The binder covered a mostly helical surface of a nucleotidyltransferase from Bacteria candidate phyla, where aromatic and aliphatic side chains lay among polar residues and short loops. It was a nanobody (VHH), numbered here sequentially along its chain rather than by an antibody scheme. All structures and changes in binding were predicted by a computational model, and none was measured.

Target sequence: MNNALESITDDFNKALNRLSEALELAPTRIHKDATIQRFEFCFELSWKTIKLFLNNQGIECKSPRDCFRRAADYGLIDNPARWFDFLDARNLIAHTYNIKTADKIYKKAAIFRKNAQKLLNELKEQ

Starting nanobody: QVQLVESGGGVVQPGRSLRLSCAASGSGFSIIVMGWYRQAPGKQRELVASILSKSDHTNYADSVKGRFTISRDNSKNTMYLQMNSLKPEDTAVYYCYAPVRREGSTTIKSVRNYWGQGTQVTVSS

Structure prediction before any mutation:
């Protein structure tokens, strides 16, 4: 693992730890809002880490969707459709905030944490 | 295991063409991606082109886009690099590269990276 990939993987690990901490708190409105913010940051690091990993293998991807497709082709993730769902949840943050969308995003963040931990474990074992 | 053997290198004049081949042999593995890297004297090895086995998605270095075409023959486990409009700057040793997954594995920890011995391409003005 080169220095740039090691660095972004470490940042991803830290972001995932912070997301996990927020998810372990009681699901009050304030704690859900914190979880959603940490989800957004962690999600951005997850696909950018994928992008750098794939680039080191000679594979270019230009968008989150493209990177998830290529990651599945490589075998880095199992199911790109789940990761498309995470992208959809991330995009809801940018365009619409209300209690209904916040609760939907919060539920997706819990699922994302488990999938992101799997991805992180694969990346560290390289 | 897997062996990668390059061929098709040589000396050509600027503006001419060459076609490189990389034959992969072996059993018990699935090839994930095949690609060409090149290394000029005193420079770092750089990606030239790659093709994914599963989707045929291609990637090219900016310096070769529109001039080089990567392809593969599924029946022969062979990858080709058609190099048109060659320039002196294309002079390098060209290496075939393939990360492969061990048959029966679902994790990337079973991936092994294979390199060919290299083939020289020289474009002399």

The starting design served as the initial running best, and every edit was made to the nanobody.

## Variant 1: L52D, Y97N, T107Y

Leu52 in CDR2 had rested against the target's Ile59. In CDR3, Tyr97 had hydrogen-bonded to target Gln57, and Thr107 had grazed target Glu122. The calculation disfavored the combination, which yielded no reliable binding geometry. A charge beside nonpolar Ile59 may have been costly, but the edits could not be separated.

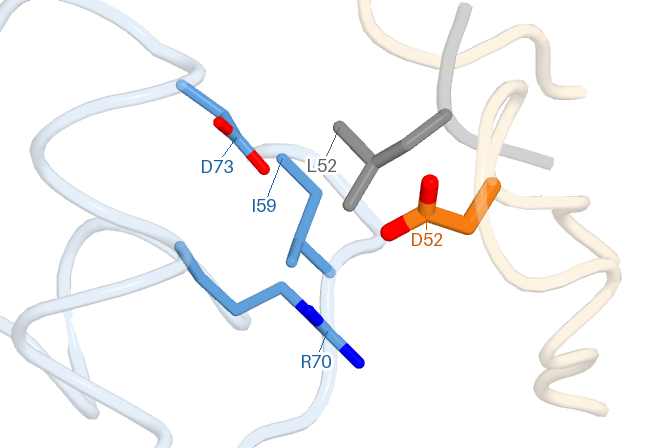
L52D near target Ile59, Arg70 and Asp73, with the old side chain gray, the new one orange and target residues blue. Here and below, any dashes link polar atoms that lie close in one sampled model; some don't hold up in repeat predictions, and the text doesn't count them.

## Variant 2: L52Y, N59R, V111G

Besides Leu52, this variant replaced CDR2 Asn59, which had bonded to the backbone of target Gly58 and leaned on Glu60, and CDR3 Val111, which had brushed target Tyr74. It was strongly disfavored and could not be placed with confidence. Two larger side chains may have crowded CDR2, or glycine may have loosened CDR3.

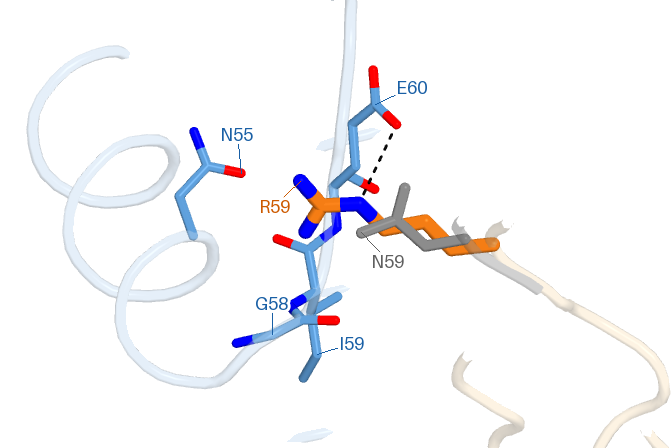
N59R with target Asn55, Gly58, Ile59 and Glu60.

## Variant 3: S55Y

Ser55 in CDR2 had made only glancing contact with the target's Arg70 and Asp73. Tyrosine there was disfavored by the calculation. No dependable pose emerged, perhaps because the ring needed more room than this edge of the site offered.

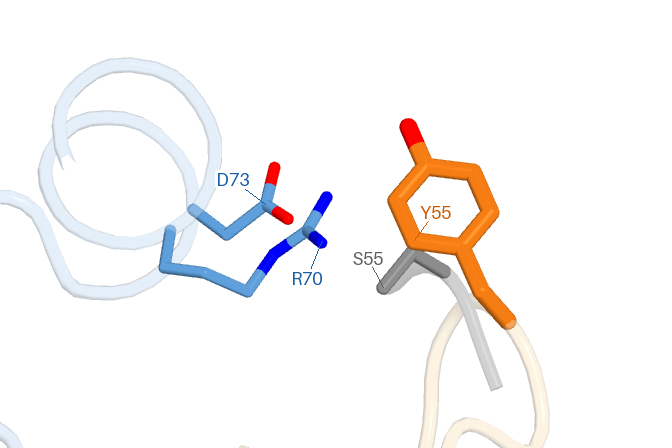
S55Y beside target Arg70 and Asp73.

## Variant 4: L52R, H57L, K109Y

Leu52 had contacted target Ile59, while CDR2 His57 had bonded to the backbone of target Glu60 and lain against Arg70. CDR3 Lys109 had skimmed target Glu122, Glu125 and Gln126. The calculation strongly disfavored replacing all three, and the arrangement of the complex was uncertain. Leucine could not supply histidine's side-chain hydrogen bond, though any of the edits might have been responsible.

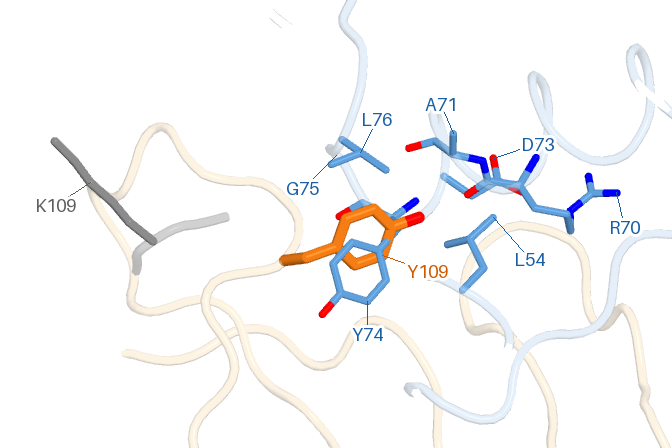
K109Y, with the variant overlaid on the earlier design's pose and target Leu54, Arg70, Ala71 and Asp73 to Leu76 drawn.

## Variant 5: S55R

Arginine replaced the serine at the fringe of target Arg70 and Asp73. This edit was disfavored and gave no trustworthy pose. Although arginine could in principle pair with Asp73, it might also be repelled by Arg70. Together with the tyrosine result, this suggested that bulk suited position 55 poorly.

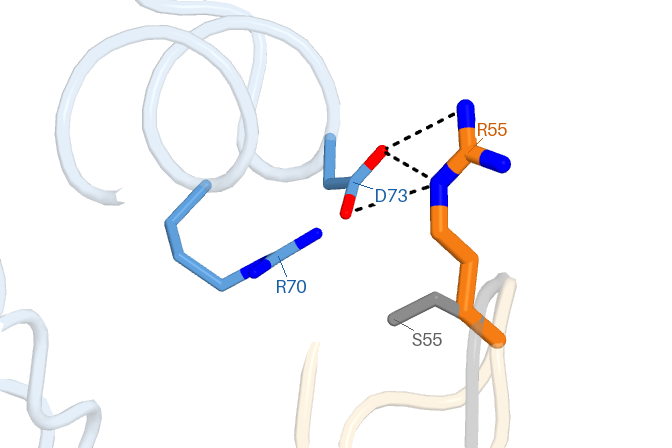
S55R beside target Arg70 and Asp73.

## Variant 6: V33Q

Val33 in CDR1 had packed against the target's Ile59. The calculation strongly favored glutamine, and this variant became the running best.

Gln33 kept the Ile59 contact and reached the backbone of target Gln57 with a hydrogen bond. Elsewhere, Leu52 met target Asp73, Thr107 bonded to Glu122, and Lys109 bonded to the Asn121 backbone. Asn59 lost its packing on target Glu60, and the bonds from Tyr97 to Gln57 and from Ile108 to Gln126 disappeared. The gain probably reflected this wider resettling as well as the new bond.

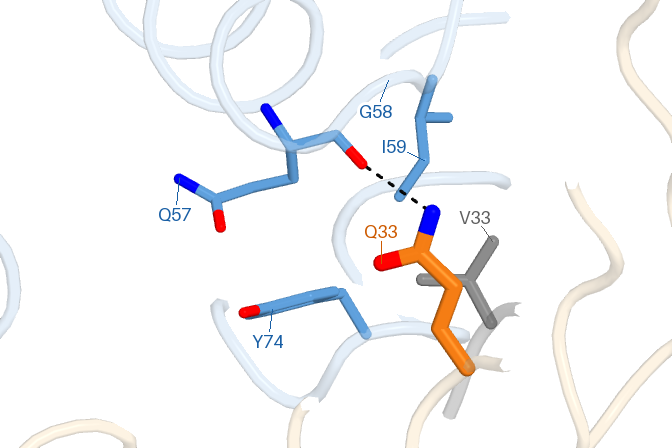
V33Q with target Gln57, Gly58, Ile59 and Tyr74.

## Variant 7: L52I

Leu52 now lay against both Ile59 and Asp73 of the target. Its isomer was strongly disfavored by the calculation. Ile52 touched the same residues, while Lys109 lost its bond to target Asn121 and Ile108 gained contact with Gln126. Branching nearer the backbone may have shifted the fit in this background, but the contacts did little to explain so large a drop.

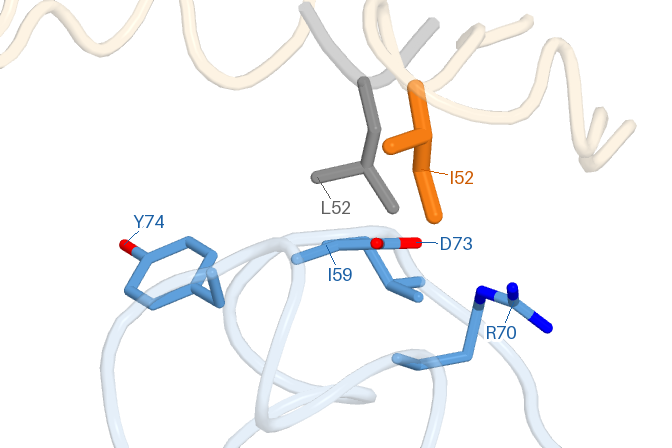
L52I among target Ile59, Arg70, Asp73 and Tyr74.

## Variant 8: L52F

An aromatic ring took the place of the same leucine against target Ile59 and Asp73. The calculation strongly disfavored it. Phe52 kept those contacts and added target Tyr74, but Gln33 lost its hold on Gln57 and Ile59, and CDR2 Ser50 lost its bond to the Gly58 backbone. The ring apparently gained its extra contact by displacing its neighbors.

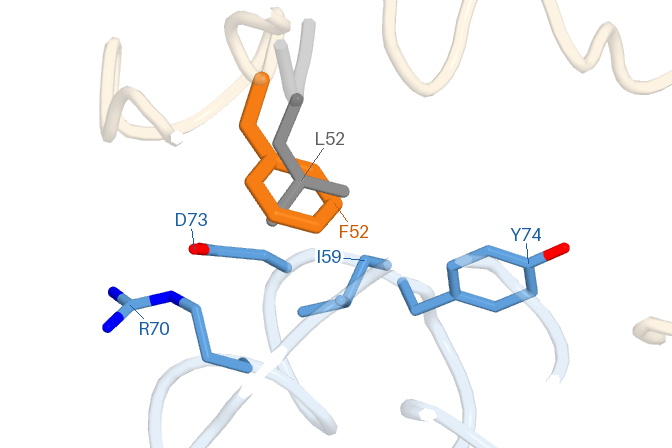
L52F among target Ile59, Arg70, Asp73 and Tyr74.

## Variant 9: S55N, N59R, I108L

In the running best, Ser55 had hydrogen-bonded to target Asp73, and Asn59 to the Gly58 backbone. CDR3 Ile108 had nestled among target Phe53, Tyr74, Leu76 and Glu122, with a backbone bond to Glu122. The set was strongly disfavored, and no credible pose was obtained. Both variants containing N59R had thus fared badly, although neither isolated it.

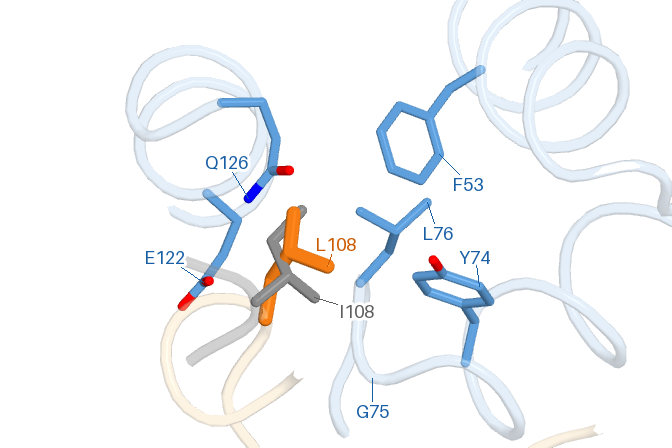
I108L with target Phe53, Tyr74, Gly75, Leu76, Glu122 and Gln126.

## Variant 10: P99D

Pro99 in CDR3 had only just reached the target's Tyr74. Aspartate was favored by the calculation and joined Gln33 in the running best.

Asp99 packed against Tyr74 and hydrogen-bonded to it. A carboxylate is a good acceptor for a tyrosine hydroxyl, which plausibly explained the gain. Meanwhile, Asn59 moved its bond from the backbone of target Gly58 to that of Glu60, and Ile108 lost contact with Tyr74.

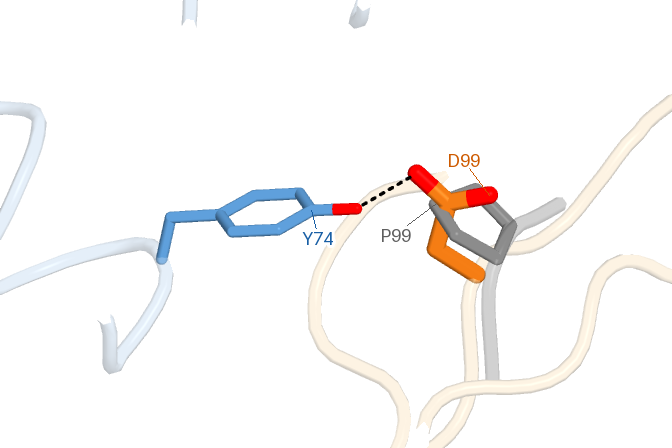
P99D beside target Tyr74.

## Variant 11: I108L

Ile108, now edited alone, had sat against target Phe53, Gly75, Leu76 and Glu122, with its backbone bonded to Glu122. The calculation disfavored leucine. Leu108 kept that bond and traded Gly75 for Tyr74 and Gln126, but neighboring Thr107 lost its own bond to Glu122. Isoleucine's shape may have held this stretch of CDR3 in better register.

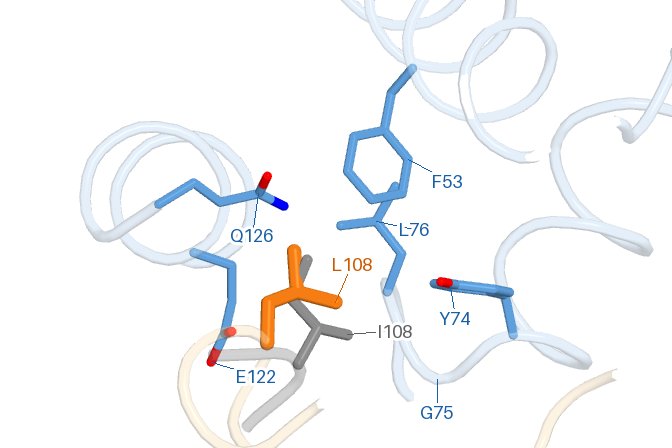
I108L with target Phe53, Tyr74, Gly75, Leu76, Glu122 and Gln126.

## Variant 12: I32N

Ile32 in CDR1 had made nonpolar contact with the target's Tyr74. Asparagine was strongly disfavored by the calculation.

Asn32 still touched Tyr74 and bonded to its backbone, while Ile108 regained Tyr74 and Lys109 bonded to the backbone of target Lys124. However, Leu52 lost its packing on Asp73, and Asp99 its packing on Tyr74. The added hydrogen bonds apparently did not repay the loss of hydrophobic cover over the ring.

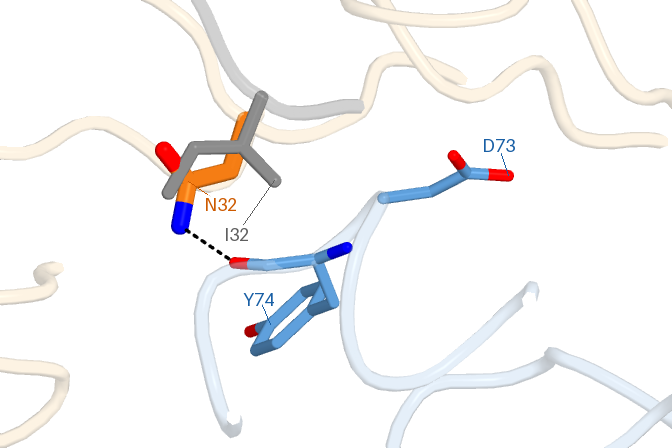
I32N near target Asp73 and Tyr74.

## Variant 13: I32L, Q33V, N113K

Ile32 had lain on target Tyr74, and Gln33 had contacted target Ile59 and bonded to the Gln57 backbone. Asn113 in CDR3 had had no lasting partner. The calculation favored the three edits together, and they were carried forward with Asp99.

Leu32 kept the Tyr74 contact, and the restored Val33 touched both Ile59 and Tyr74. Lys113 bonded to target Gln57, Tyr97 to that residue's backbone, and Lys109 to the Lys124 backbone. With CDR3 engaging Gln57, glutamine at 33 may have become dispensable, though no single edit could be credited.

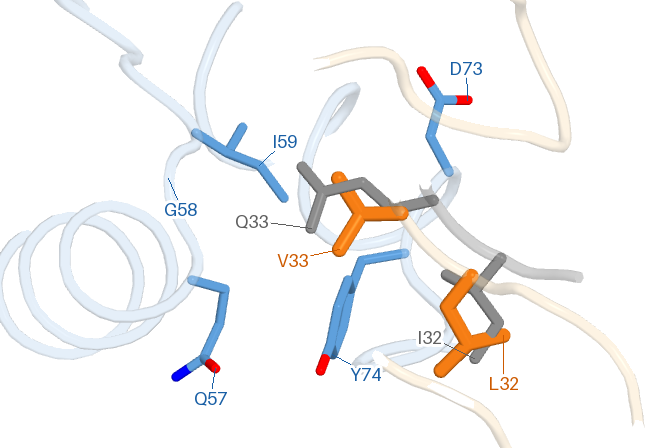
Q33V and I32L with target Gln57, Gly58, Ile59, Asp73 and Tyr74.

## Variant 14: V33I, R101G, T107R

Val33 had packed on target Ile59 and Tyr74, CDR3 Arg101 had grazed target Gly75, and Thr107 had bonded to target Glu122. This combination was disfavored. Ile33 preserved valine's contacts, Gly101 made no persistent ones, and Arg107 formed a salt bridge with Glu122. Lys109, however, lost its bonds to the backbone of target Asn121 and Lys124, which may have outweighed the new charge pair.

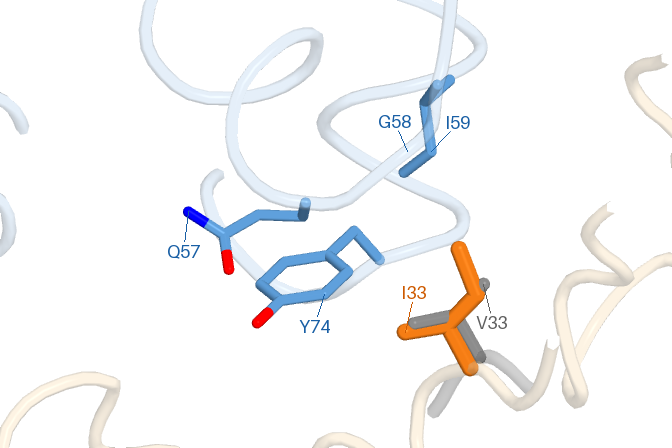
V33I with target Gln57, Gly58, Ile59 and Tyr74.

## Variant 15: L52I

Leu52 by now touched target Ile59, Asp73 and Tyr74. Isoleucine was neither favored nor disfavored to any clear degree, and the running best was retained. Ile52 lost the Tyr74 contact, while Ser55 gained packing on Asp73. Since the same edit had been costly beside Gln33, its effect seemed to depend on the surrounding residues.

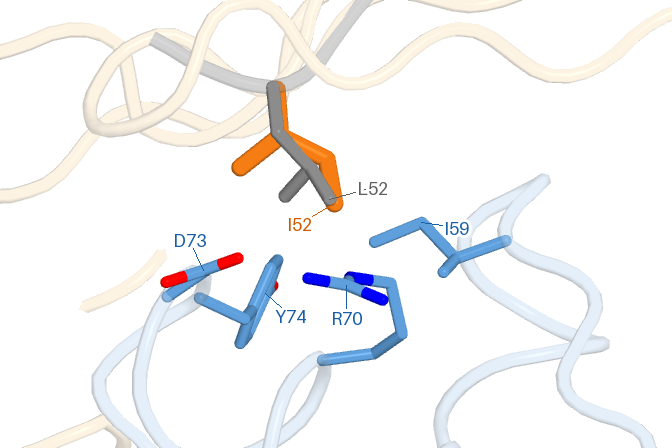
L52I among target Ile59, Arg70, Asp73 and Tyr74.

## The final design and the target's preferences

Variant 13 was the best overall. It differed from the start by I32L, P99D and N113K, was strongly favored over it by the calculation, and had a confidently predicted interface.

Final nanobody: QVQLVESGGGVVQPGRSLRLSCAASGSGFSILVMGWYRQAPGKQRELVASILSKSDHTNYADSVKGRFTISRDNSKNTMYLQMNSLKPEDTAVYYCYADVRREGSTTIKSVRKYWGQGTQVTVSS

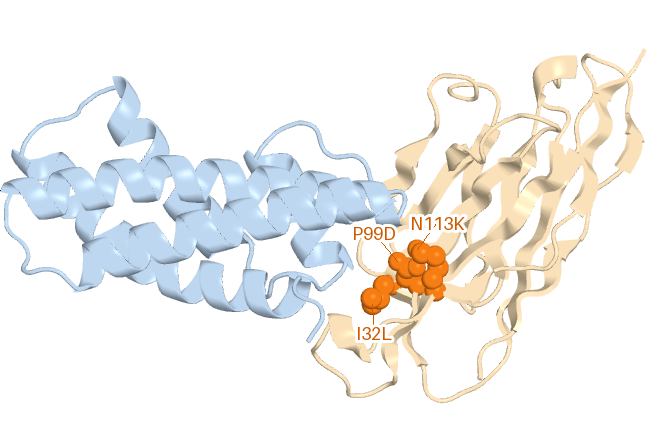
The final complex, with the target pale blue, the binder pale orange and side chains that differ from the start as orange spheres.

The predictions favored nonpolar cover over the target's Ile59 and Tyr74, supplied by binder Leu32, Val33 and Leu52, with Asp99 as a hydrogen-bond partner for Tyr74. Target Gln57 was best given a polar partner, either Gln33 or, in the final design, Tyr97 and Lys113. Isoleucine was preferred to leucine at binder position 108, against target Phe53 and Leu76, flanked by Thr107 and Lys109 bonding to target Asn121, Glu122 and Lys124. Binder Ser50 and Asn59 held the backbone of the target's Gly58 to Glu60 loop, and a small serine at 55 suited target Asp73.

The calculation disfavored asparagine at binder position 32, phenylalanine at 52 and bulky residues at 55. More tentatively, it disfavored charge at 52 and arginine at 59 or 107, which were tried only in combinations. A new hydrogen bond or salt bridge did not ensure better predicted binding when neighboring contacts were lost.